# Fitting an antibody to the strand and helices of a RelE/ParE toxin

This site posed a problem of mixed chemistry: a binder had to cover aromatic and aliphatic side chains while satisfying the charged groups and exposed backbone among them. The target was a RelE/ParE family toxin from a Flavobacteriaceae type II toxin-antitoxin system, and the binder was an antibody Fv. All structures and binding effects here were computed, not measured.

Target: MSNDRYSIFWTSIAKQSYVNELDFIKYKWNLKEVEKFMHMVEHQLSLLSNNVLQGRLSVKTGIYKLMISKQTSLFYVYRKDKKQIDLLLFWNNSKNPKALKNLLSKFKS

Starting Fv: VH: QVQLQESGPGLVKPSQTLSLTCSFSGFSLSSSLFRVGWIRQPSGKGLEWLAHIHSSDQINYNPSLKSRLTISKDTSKNQVSLKITSVTAADTAVYFCARIAVLIQAFDSWGQGTLVTVSS VL: DIQMTQSTSSLSASVGDRVTITCRASQSIGSSLNWYQQKPGKAVKLLIYWTSILHSGVPSRFSGSGSGTDYTLTISSLQQEDFATYFCQQLDNYSSTFGQGTKLEIK

Predicted complex (target, then binder):
């Protein structure tokens, strides 16, 4: 088992996209489903930050993908020099893959 | 269930070092989901963030006070400490410790505060 | 260096009133705006985080809105227990800044 622990850093895009996902769930269903999603995210981020879980790496971009639910994926990177995980984007899987590619290109530099 | 309590000297003389301890229960800094921070409030004035610390040893200080501040943790004792060097009357305030819930980026639980007076 | 400004230091209002408290950031802060309630002799309470999300146990008469640099806290029908001082806060991954506070007083 690794003793490595990472802090969580929220990029502006990650914050806005997370809020957008909460608003979508609230509008389509109800507050109970919002709370379930928030707990699911909390659990997954806890596993990531404790180095228990890791998403799928794109070797070309260095960006990791973690499926939070059937509907939502999280994109993130490691900043190992700071022991930090940068959350890049919460993505609704039903949206256009071209838009995803464009958004992720903003984090390549 | 989550509780934080500040402990401090009450009275400190100018030019001395102010030492504060936050004791907490209901969570642990072995978890990456929390930070513990310090906030102060001079009488009749607003809240001023001072510092916070994370289980990864990441530390952040208020830049205007950084040269005078030291924050540290003792995870096994559920304690976080703050020292402020070279105090003046301007450091007279109620000092709060509080937990940051990392996932929501907010101080979601606060201590009751402890008054520290710097007697000139 | 982000500064948070609550231009109104105090407001007078009556029970049942709709009250709006404003907060302005010196630059865009995205959705990173929290609201806190402070009463004398009591612990500070988190009311709203990320602009508009109610913290657990906060009455639904509280709401938050805003974007960019301009944010508001609204109490839709003021209750006796709502007389307090309200602080906005920007908290990011590295630092925190509070507004000066707005004291809500009985008219």
């Amino acid at each position: 088992m690794s003793n490595d622990r990472y802090s969580i850093f929220w990029t502006s895009i990650a914050k806005q996209s997370y809020v957008n996902e909460l608003d979508f769930i609230k509008y389509k269903w109800n507050l109970k489903e919002v709370e379930k999603f928030m707990h699911m995210v909390e659990h997954q981020l806890s596993l990531l930050s404790n180095n228990v879980l890791q998403g799928r790496l794109s070797v070309k971009t260095g960006i990791y993908k973690l499926m939070i639910s059937k509907q939502t994926s999280l994109f993130y990177v490691y900043r190992k020099d700071k022991k930090q995980i940068d959350l890049l984007l919460f993505w609704n899987n039903s949206k256009n893959p071209k838009a995803l590619k464009n958004l992720l290109s903003k984090f390549k530099s | 269930q989550v509780q934080l309590q500040e402990s401090g000297p009450g009275l400190v003389k100018p030019s001395q070092t102010l030492s504060l301890t936050c004791s907490f229960s209901g969570f642990s800094l072995s978890s990456s989901l929390f930070r513990v921070g310090w906030i102060r409030q001079p009488s009749g004035k607003g809240l001023e963030w001072l510092a916070h610390i994370h289980s990864s040893d990441q530390i952040n200080y208020n830049p205007s006070l950084k040269s005078r501040l030291t924050i540290s943790k003792d995870t096994s004792k559920n304690q976080v400490s703050l020292k402020i060097t070279s105090v003046t009357a301007a450091d007279t305030a109620v000092y709060f410790c509080a937990r940051i819930a990392v996932l929501i980026q907010a101080f979601d639980s606060w201590g009751q505060g402890t008054l520290v007076t710097v007697s000139s | 260096d982000i500064q948070m400004t609550q231009s109104t230091s105090s407001l007078s209002a009556s029970v049942g009133d709709r009250v709006t408290i404003t907060c302005r950031a010196s630059q865009s802060i995205g959705s990173s705006l929290n609201w806190y309630q402070q009463k004398p002799g009591k612990a500070v309470k988190l009311l709203i985080y990320w602009t508009s999300i109610l913290h657990s146990g906060v009455p639904s008469r509280f709401s938050g809105s805003g974007s960019g640099t301009d944010y508001t806290l609204t109490i839709s029908s003021l209750q006796q227990e709502d007389f307090a001082t309200y602080f906005c806060q920007q908290l990011d991954n590295y630092s925190s800044t509070f507004g000066q506070g707005t004291k809500l007083e009985i008219k």

Numbering ran sequentially along each chain, without an antibody numbering scheme. Each round mutated the incumbent, the best design so far.

## The strand and its flanks

In round 1, the predicted effect of heavy-chain R35S + light-chain Y94F was to weaken binding. The arginine had grazed target S7 and I8, and the tyrosine had rested against target F9. The variant could not be placed reliably, and neither mutation could be blamed alone.

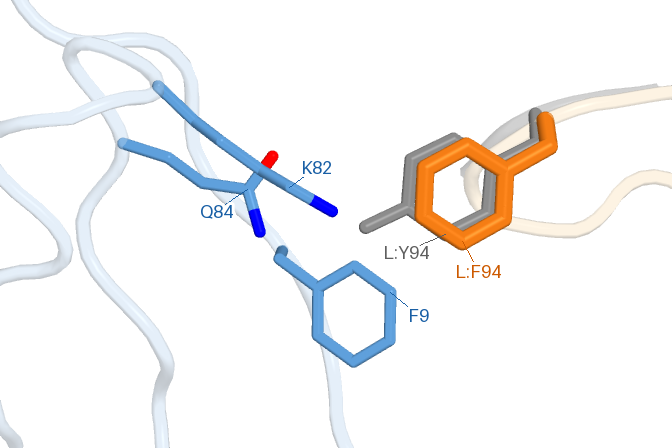
Light-chain Y94F overlaid on the earlier pose, with the old side chain gray, the new orange, and target F9, K82 and Q84 blue. Only one of the repeated predictions is pictured each time, with dashes for its possible hydrogen bonds; the text follows the consensus of the predictions, so the two can differ.

Heavy-chain H54L, in round 2, seemed to diminish predicted affinity. This CDR-H2 histidine had lain against target S7. No dependable pose emerged, but leucine may have been a poorer neighbor for a serine than the flat, polar ring.

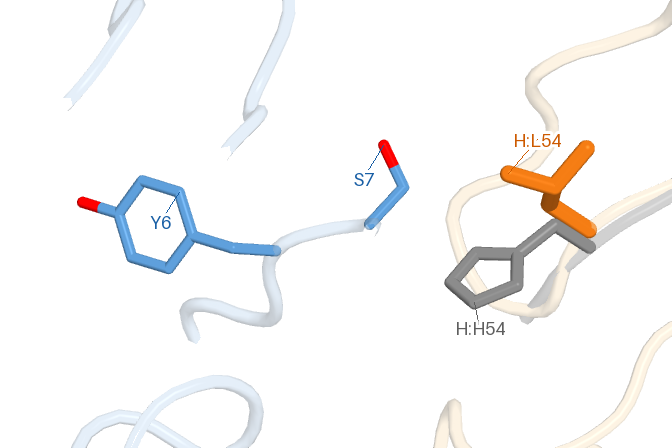
Heavy-chain H54L on the earlier pose, beside target Y6 and S7.

Upon heavy-chain H54S + light-chain S32D in round 3, the complex was predicted to form less readily. Light-chain S32 had hydrogen-bonded to target K15. Aspartate could in principle pair with lysine, but the geometry was uncertain, and removing the histidine might have masked any benefit.

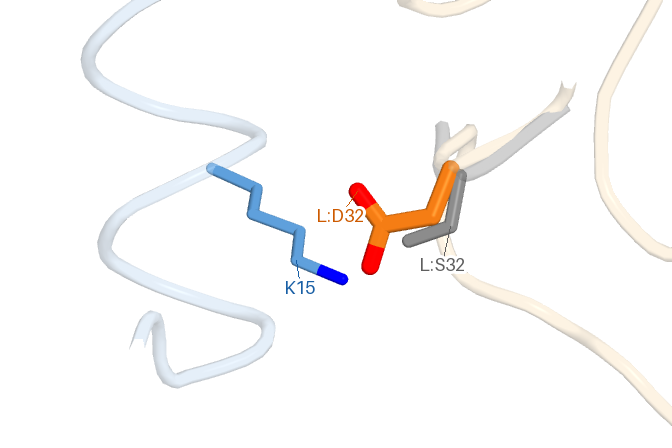
Light-chain S32D on the earlier pose, near target K15.

What light-chain N93R did to modelled binding in round 4 was weaken it. The CDR-L3 asparagine had touched target F9 and hydrogen-bonded to the backbone of target W10. Arginine was perhaps too long to reproduce that fit, though its contacts remained unresolved.

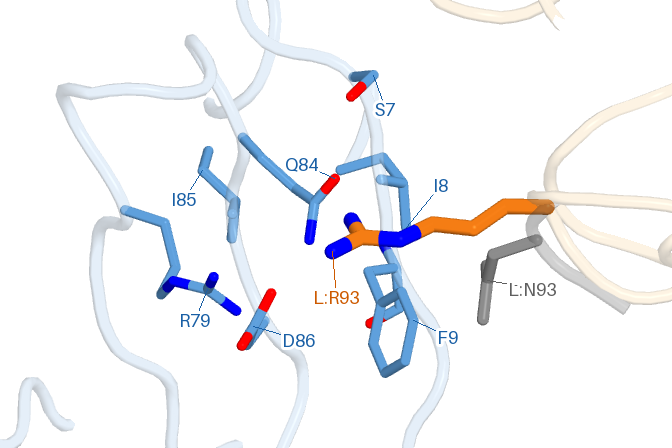
Light-chain N93R on the earlier pose, among target F9, R79, Q84 and D86.

In round 5, heavy-chain Q58Y + Q105Y appeared to lower computed affinity. Heavy-chain Q58 had only brushed target S7 and Q84, whereas Q105 had met target W10 and hydrogen-bonded to K15. The latter had more to lose, but neither tyrosine could be located with confidence.

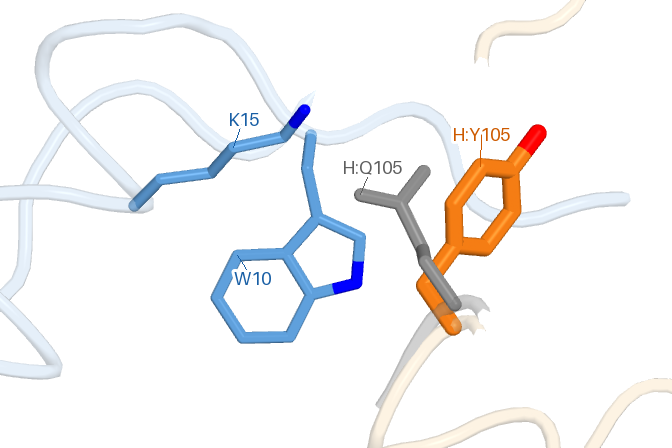
Heavy-chain Q105Y on the earlier pose, beside target W10 and K15.

With heavy-chain L33Y + light-chain S32G in round 6, the modelled complex formed less readily and had no trustworthy geometry. One mutation enlarged a side chain lying against target S46, and the other removed the hydroxyl facing target K15. Either could have been costly.

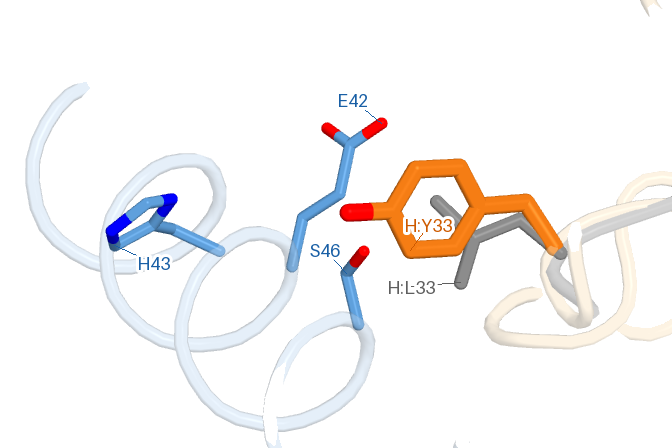
Heavy-chain L33Y on the earlier pose, near target E42, H43 and S46.

The computed effect of heavy-chain H54D + light-chain N93E in round 7 was weaker binding. Acids replaced the residues that had met target S7, F9 and W10. Burying charge against this uncharged stretch may have been unfavorable, although the new contacts were uncertain.

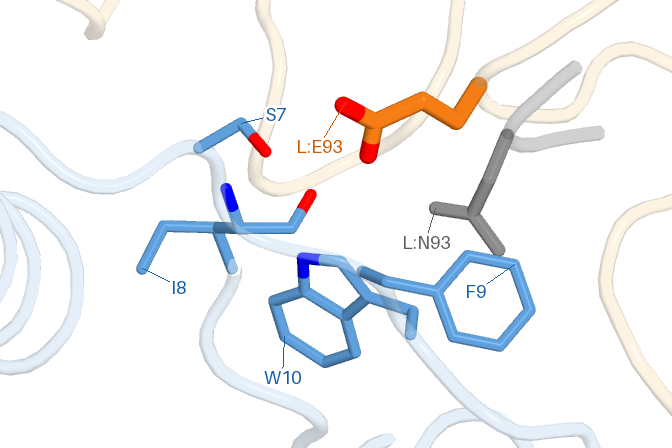
Light-chain N93E with target S7, I8, F9 and W10.

Heavy-chain L103N + light-chain Y94W, in round 8, seemed to reduce predicted affinity. The CDR-H3 leucine had leaned on target E42 and L45. Asparagine offered less nonpolar surface there, while tryptophan added bulk at the position facing target F9. No reliable structure distinguished these explanations.

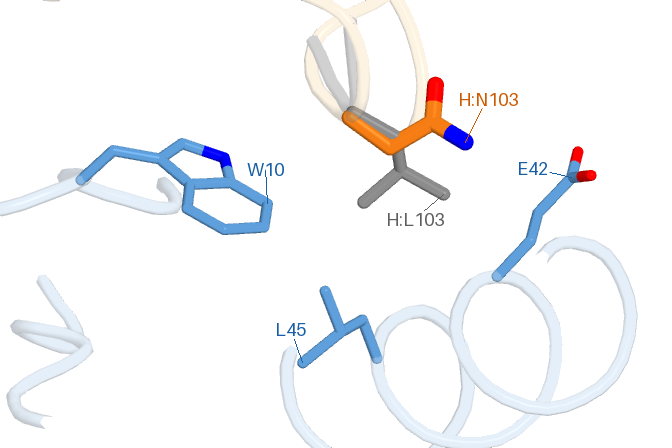
Heavy-chain L103N on the earlier pose, near target W10, E42 and L45.

## CDR-L1 and the heavy-chain margin

Upon light-chain S32Y in round 9, the complex was expected to form less readily. The ring's placement was unclear, but every variant replacing this serine had now lost ground, suggesting that a small hydroxyl suited the approach to target K15.

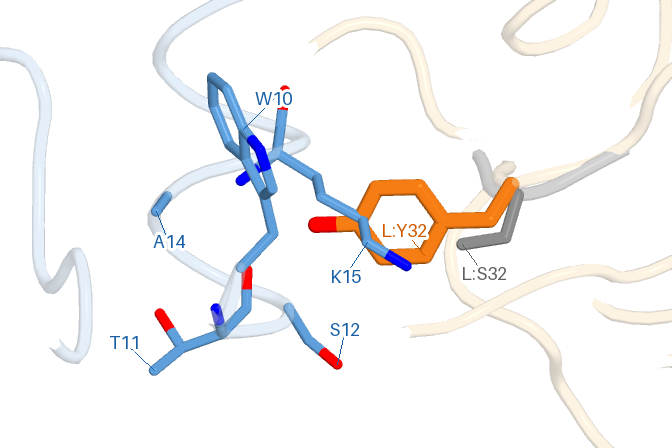
Light-chain S32Y on the earlier pose, beside target W10, S12 and K15.

What light-chain L33P did in round 10 was weaken predicted binding. The leucine had made no lasting target contact and the variant had no settled pose, so contacts did not explain the result. Proline may have distorted CDR-L1.

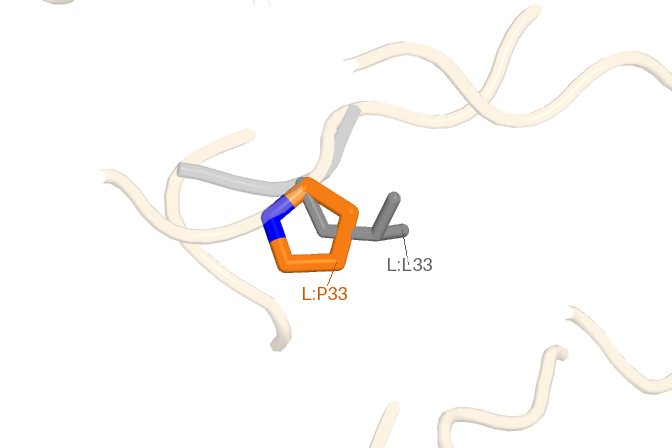
Light-chain L33P on the earlier pose, with no target residue close enough to draw.

In round 11, heavy-chain R35G appeared to diminish modelled affinity and left the pose uncertain. The arginine's marginal contact with target S7 and I8 hardly accounted for this; it may instead have supported neighboring loops. The starting design remained the incumbent.

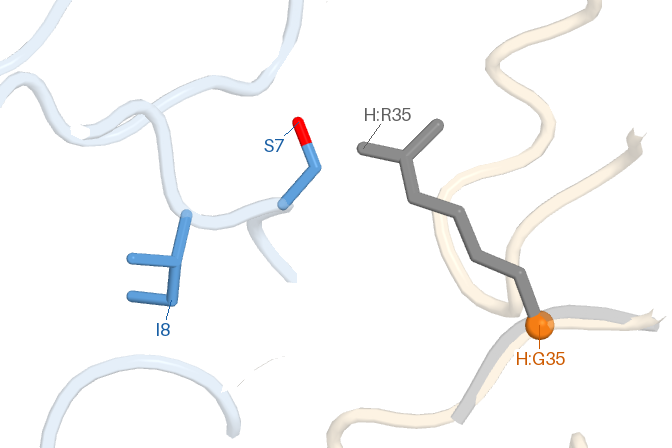
Heavy-chain R35G on the earlier pose, near target S7 and I8.

Upon heavy-chain S56N + light-chain S31N in round 12, the complex was predicted to form far more readily. Heavy-chain S56 had skimmed target R5 and S7, whereas the longer asparagine lay against target R5 and K83 and hydrogen-bonded to their backbones. Light-chain N31 kept the serine's hydrogen bond to target Q16. The contacts pointed to the heavy-chain amide's added reach, but neither mutation was tested alone. Both were carried forward.

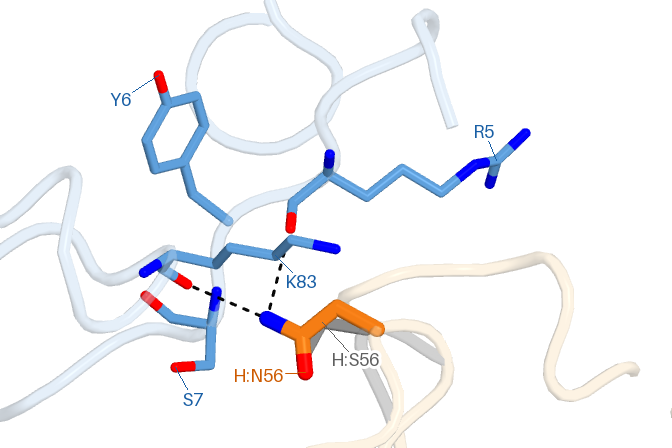
Heavy-chain S56N with target R5, Y6, S7 and K83.

## The helical face

In round 13, the effect of heavy-chain A101R + light-chain I53Y was to strengthen predicted binding greatly. The alanine had lacked a steady partner, while arginine formed a salt bridge with target E42. The CDR-L2 isoleucine had scarcely reached target L22; tyrosine settled against L22 and K26 and hydrogen-bonded to D23 and the backbone of L22 and D23.

Elsewhere, heavy-chain S30 and S32 gained hydrogen bonds to target D4, and heavy-chain N56 stopped resting against target K83. Charge pairing and the hydroxyl-bearing ring plausibly both helped, in unknown shares. Both mutations entered the incumbent.

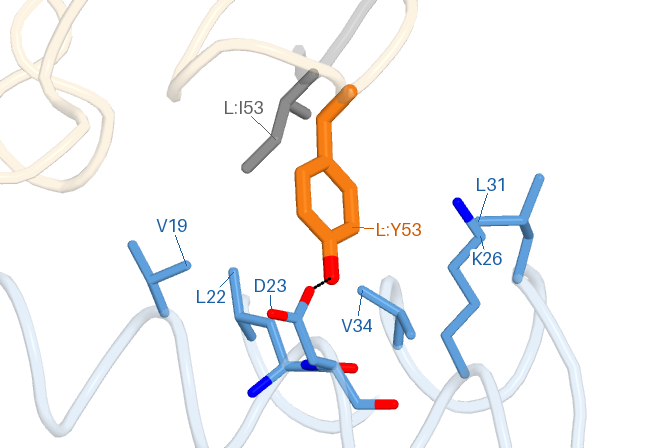
Light-chain I53Y with target L22, D23, K26 and V34.

Heavy-chain Q58E + light-chain Y53W, in round 14, seemed to lower computed affinity. In the incumbent, the glutamine had hydrogen-bonded to target S7 and the K82 backbone; glutamate, whose side chain cannot donate a hydrogen bond, kept only S7. Tryptophan covered target L22, D23, K26 and V34 but lost the tyrosine's hydrogen bonds.

Heavy-chain S55 gained a backbone hydrogen bond to target R5, but heavy-chain K73 came near that like charge, and the bonds to target D4 disappeared. Polar losses may have outweighed the broader coverage. The incumbent stayed.

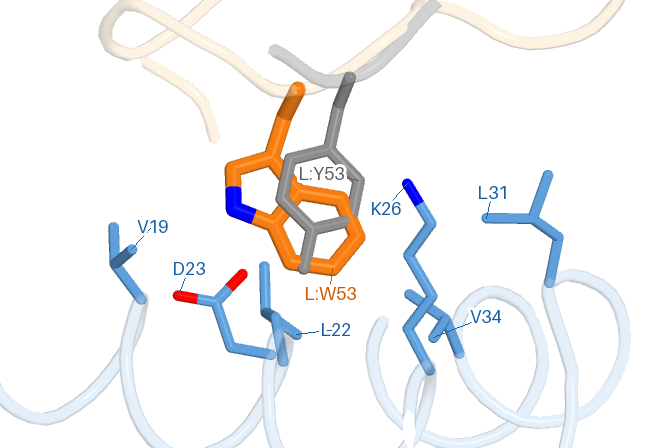
Light-chain Y53W with target L22, D23, K26 and V34.

With light-chain N31V in round 15, the modelled complex formed more readily. By then the asparagine only grazed target Q16, whereas valine nestled against K15, Q16 and V19, probably a better match for their hydrocarbon portions. Heavy-chain L33 also gained contact with target L45. The hydrogen bonds to target D4 vanished here too, suggesting they were dispensable. This variant became the incumbent.

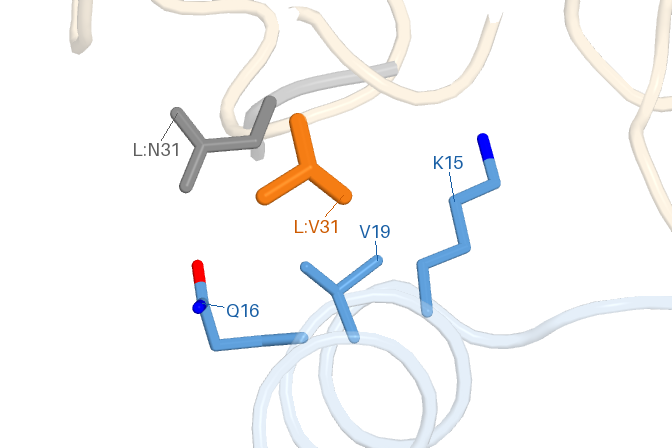
Light-chain N31V with target K15, Q16 and V19.

What heavy-chain Q105I + light-chain W50D did to predicted binding in round 16 was weaken it severely. The glutamine had contacted target W10, and the tryptophan had spanned target W10, K15, Y18 and V19. The variant had no credible pose. Exchanging a broad ring for a small acid on this largely nonpolar patch was the likelier cause, though it was not isolated. Neither mutation was kept.

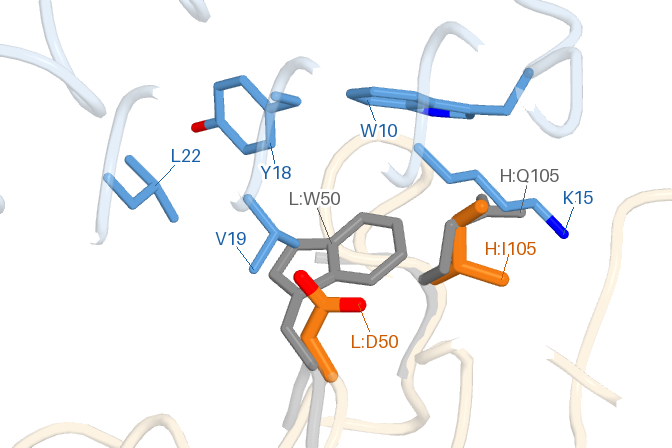
Light-chain W50D + heavy-chain Q105I on the earlier pose, near target W10, K15, Y18 and V19.

In round 17, heavy-chain L103T + light-chain V31L appeared to diminish computed affinity. In the incumbent, heavy-chain L103 had sat among target Y18, M38, V41 and E42; threonine retained only E42, adding a hydrogen bond to it. Light-chain L31 touched the same residues as valine.

Heavy-chain Q105 regained its hydrogen bond to target K15, while light-chain Y53 traded target V34 for V19 and lost its bonds to the target backbone. Reduced nonpolar contact at heavy-chain 103 would fit round 8 as well, although both rounds included another mutation. The incumbent held.

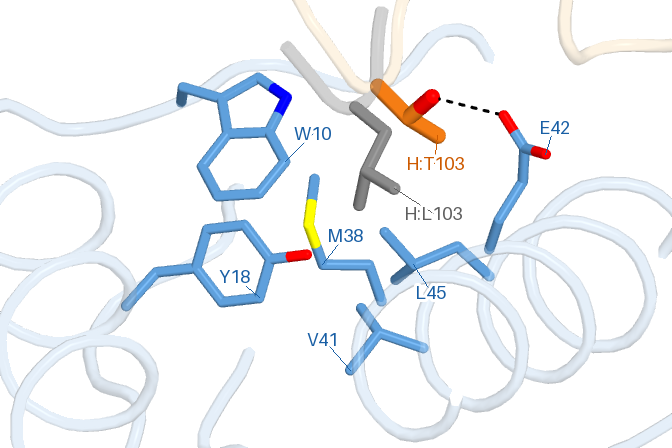
Heavy-chain L103T with target Y18, M38, V41 and E42.

## The whole interface

The best design came from round 15 and was predicted to bind far better than the start. It carried heavy-chain S56N + A101R and light-chain S31V + I53Y.

Final Fv: VH: QVQLQESGPGLVKPSQTLSLTCSFSGFSLSSSLFRVGWIRQPSGKGLEWLAHIHSNDQINYNPSLKSRLTISKDTSKNQVSLKITSVTAADTAVYFCARIRVLIQAFDSWGQGTLVTVSS VL: DIQMTQSTSSLSASVGDRVTITCRASQSIGVSLNWYQQKPGKAVKLLIYWTSYLHSGVPSRFSGSGSGTDYTLTISSLQQEDFATYFCQQLDNYSSTFGQGTKLEIK

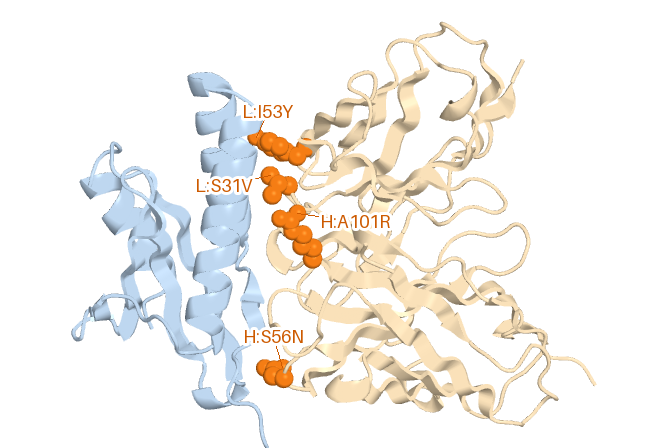
The final complex, with the target pale blue, the binder pale orange and side chains differing from the start as orange spheres.

On the target's helices, the predictions favored nonpolar cover with polar partners at its edges. Light-chain W50 supplied a broad ring over target W10, Y18 and V19, light-chain V31 a compact aliphatic group beside V19, and heavy-chain L103 a larger one against M38 and V41. Around them, the preferred design had a positive heavy-chain R101 facing target E42, a hydrogen-bonding ring in light-chain Y53 by target D23, and a small hydroxyl in light-chain S32 by target K15.

Along the strands and adjoining loop, the predictions favored short amides at heavy-chain 56 and light-chain 93 to engage the target backbone, with heavy-chain R35 and H54 retained. They disfavored long charged side chains at light-chain 93, bulk at light-chain 32 and proline at light-chain 33. On the less direct evidence of paired mutations, they also argued against small polar replacements for light-chain W50 or heavy-chain L103.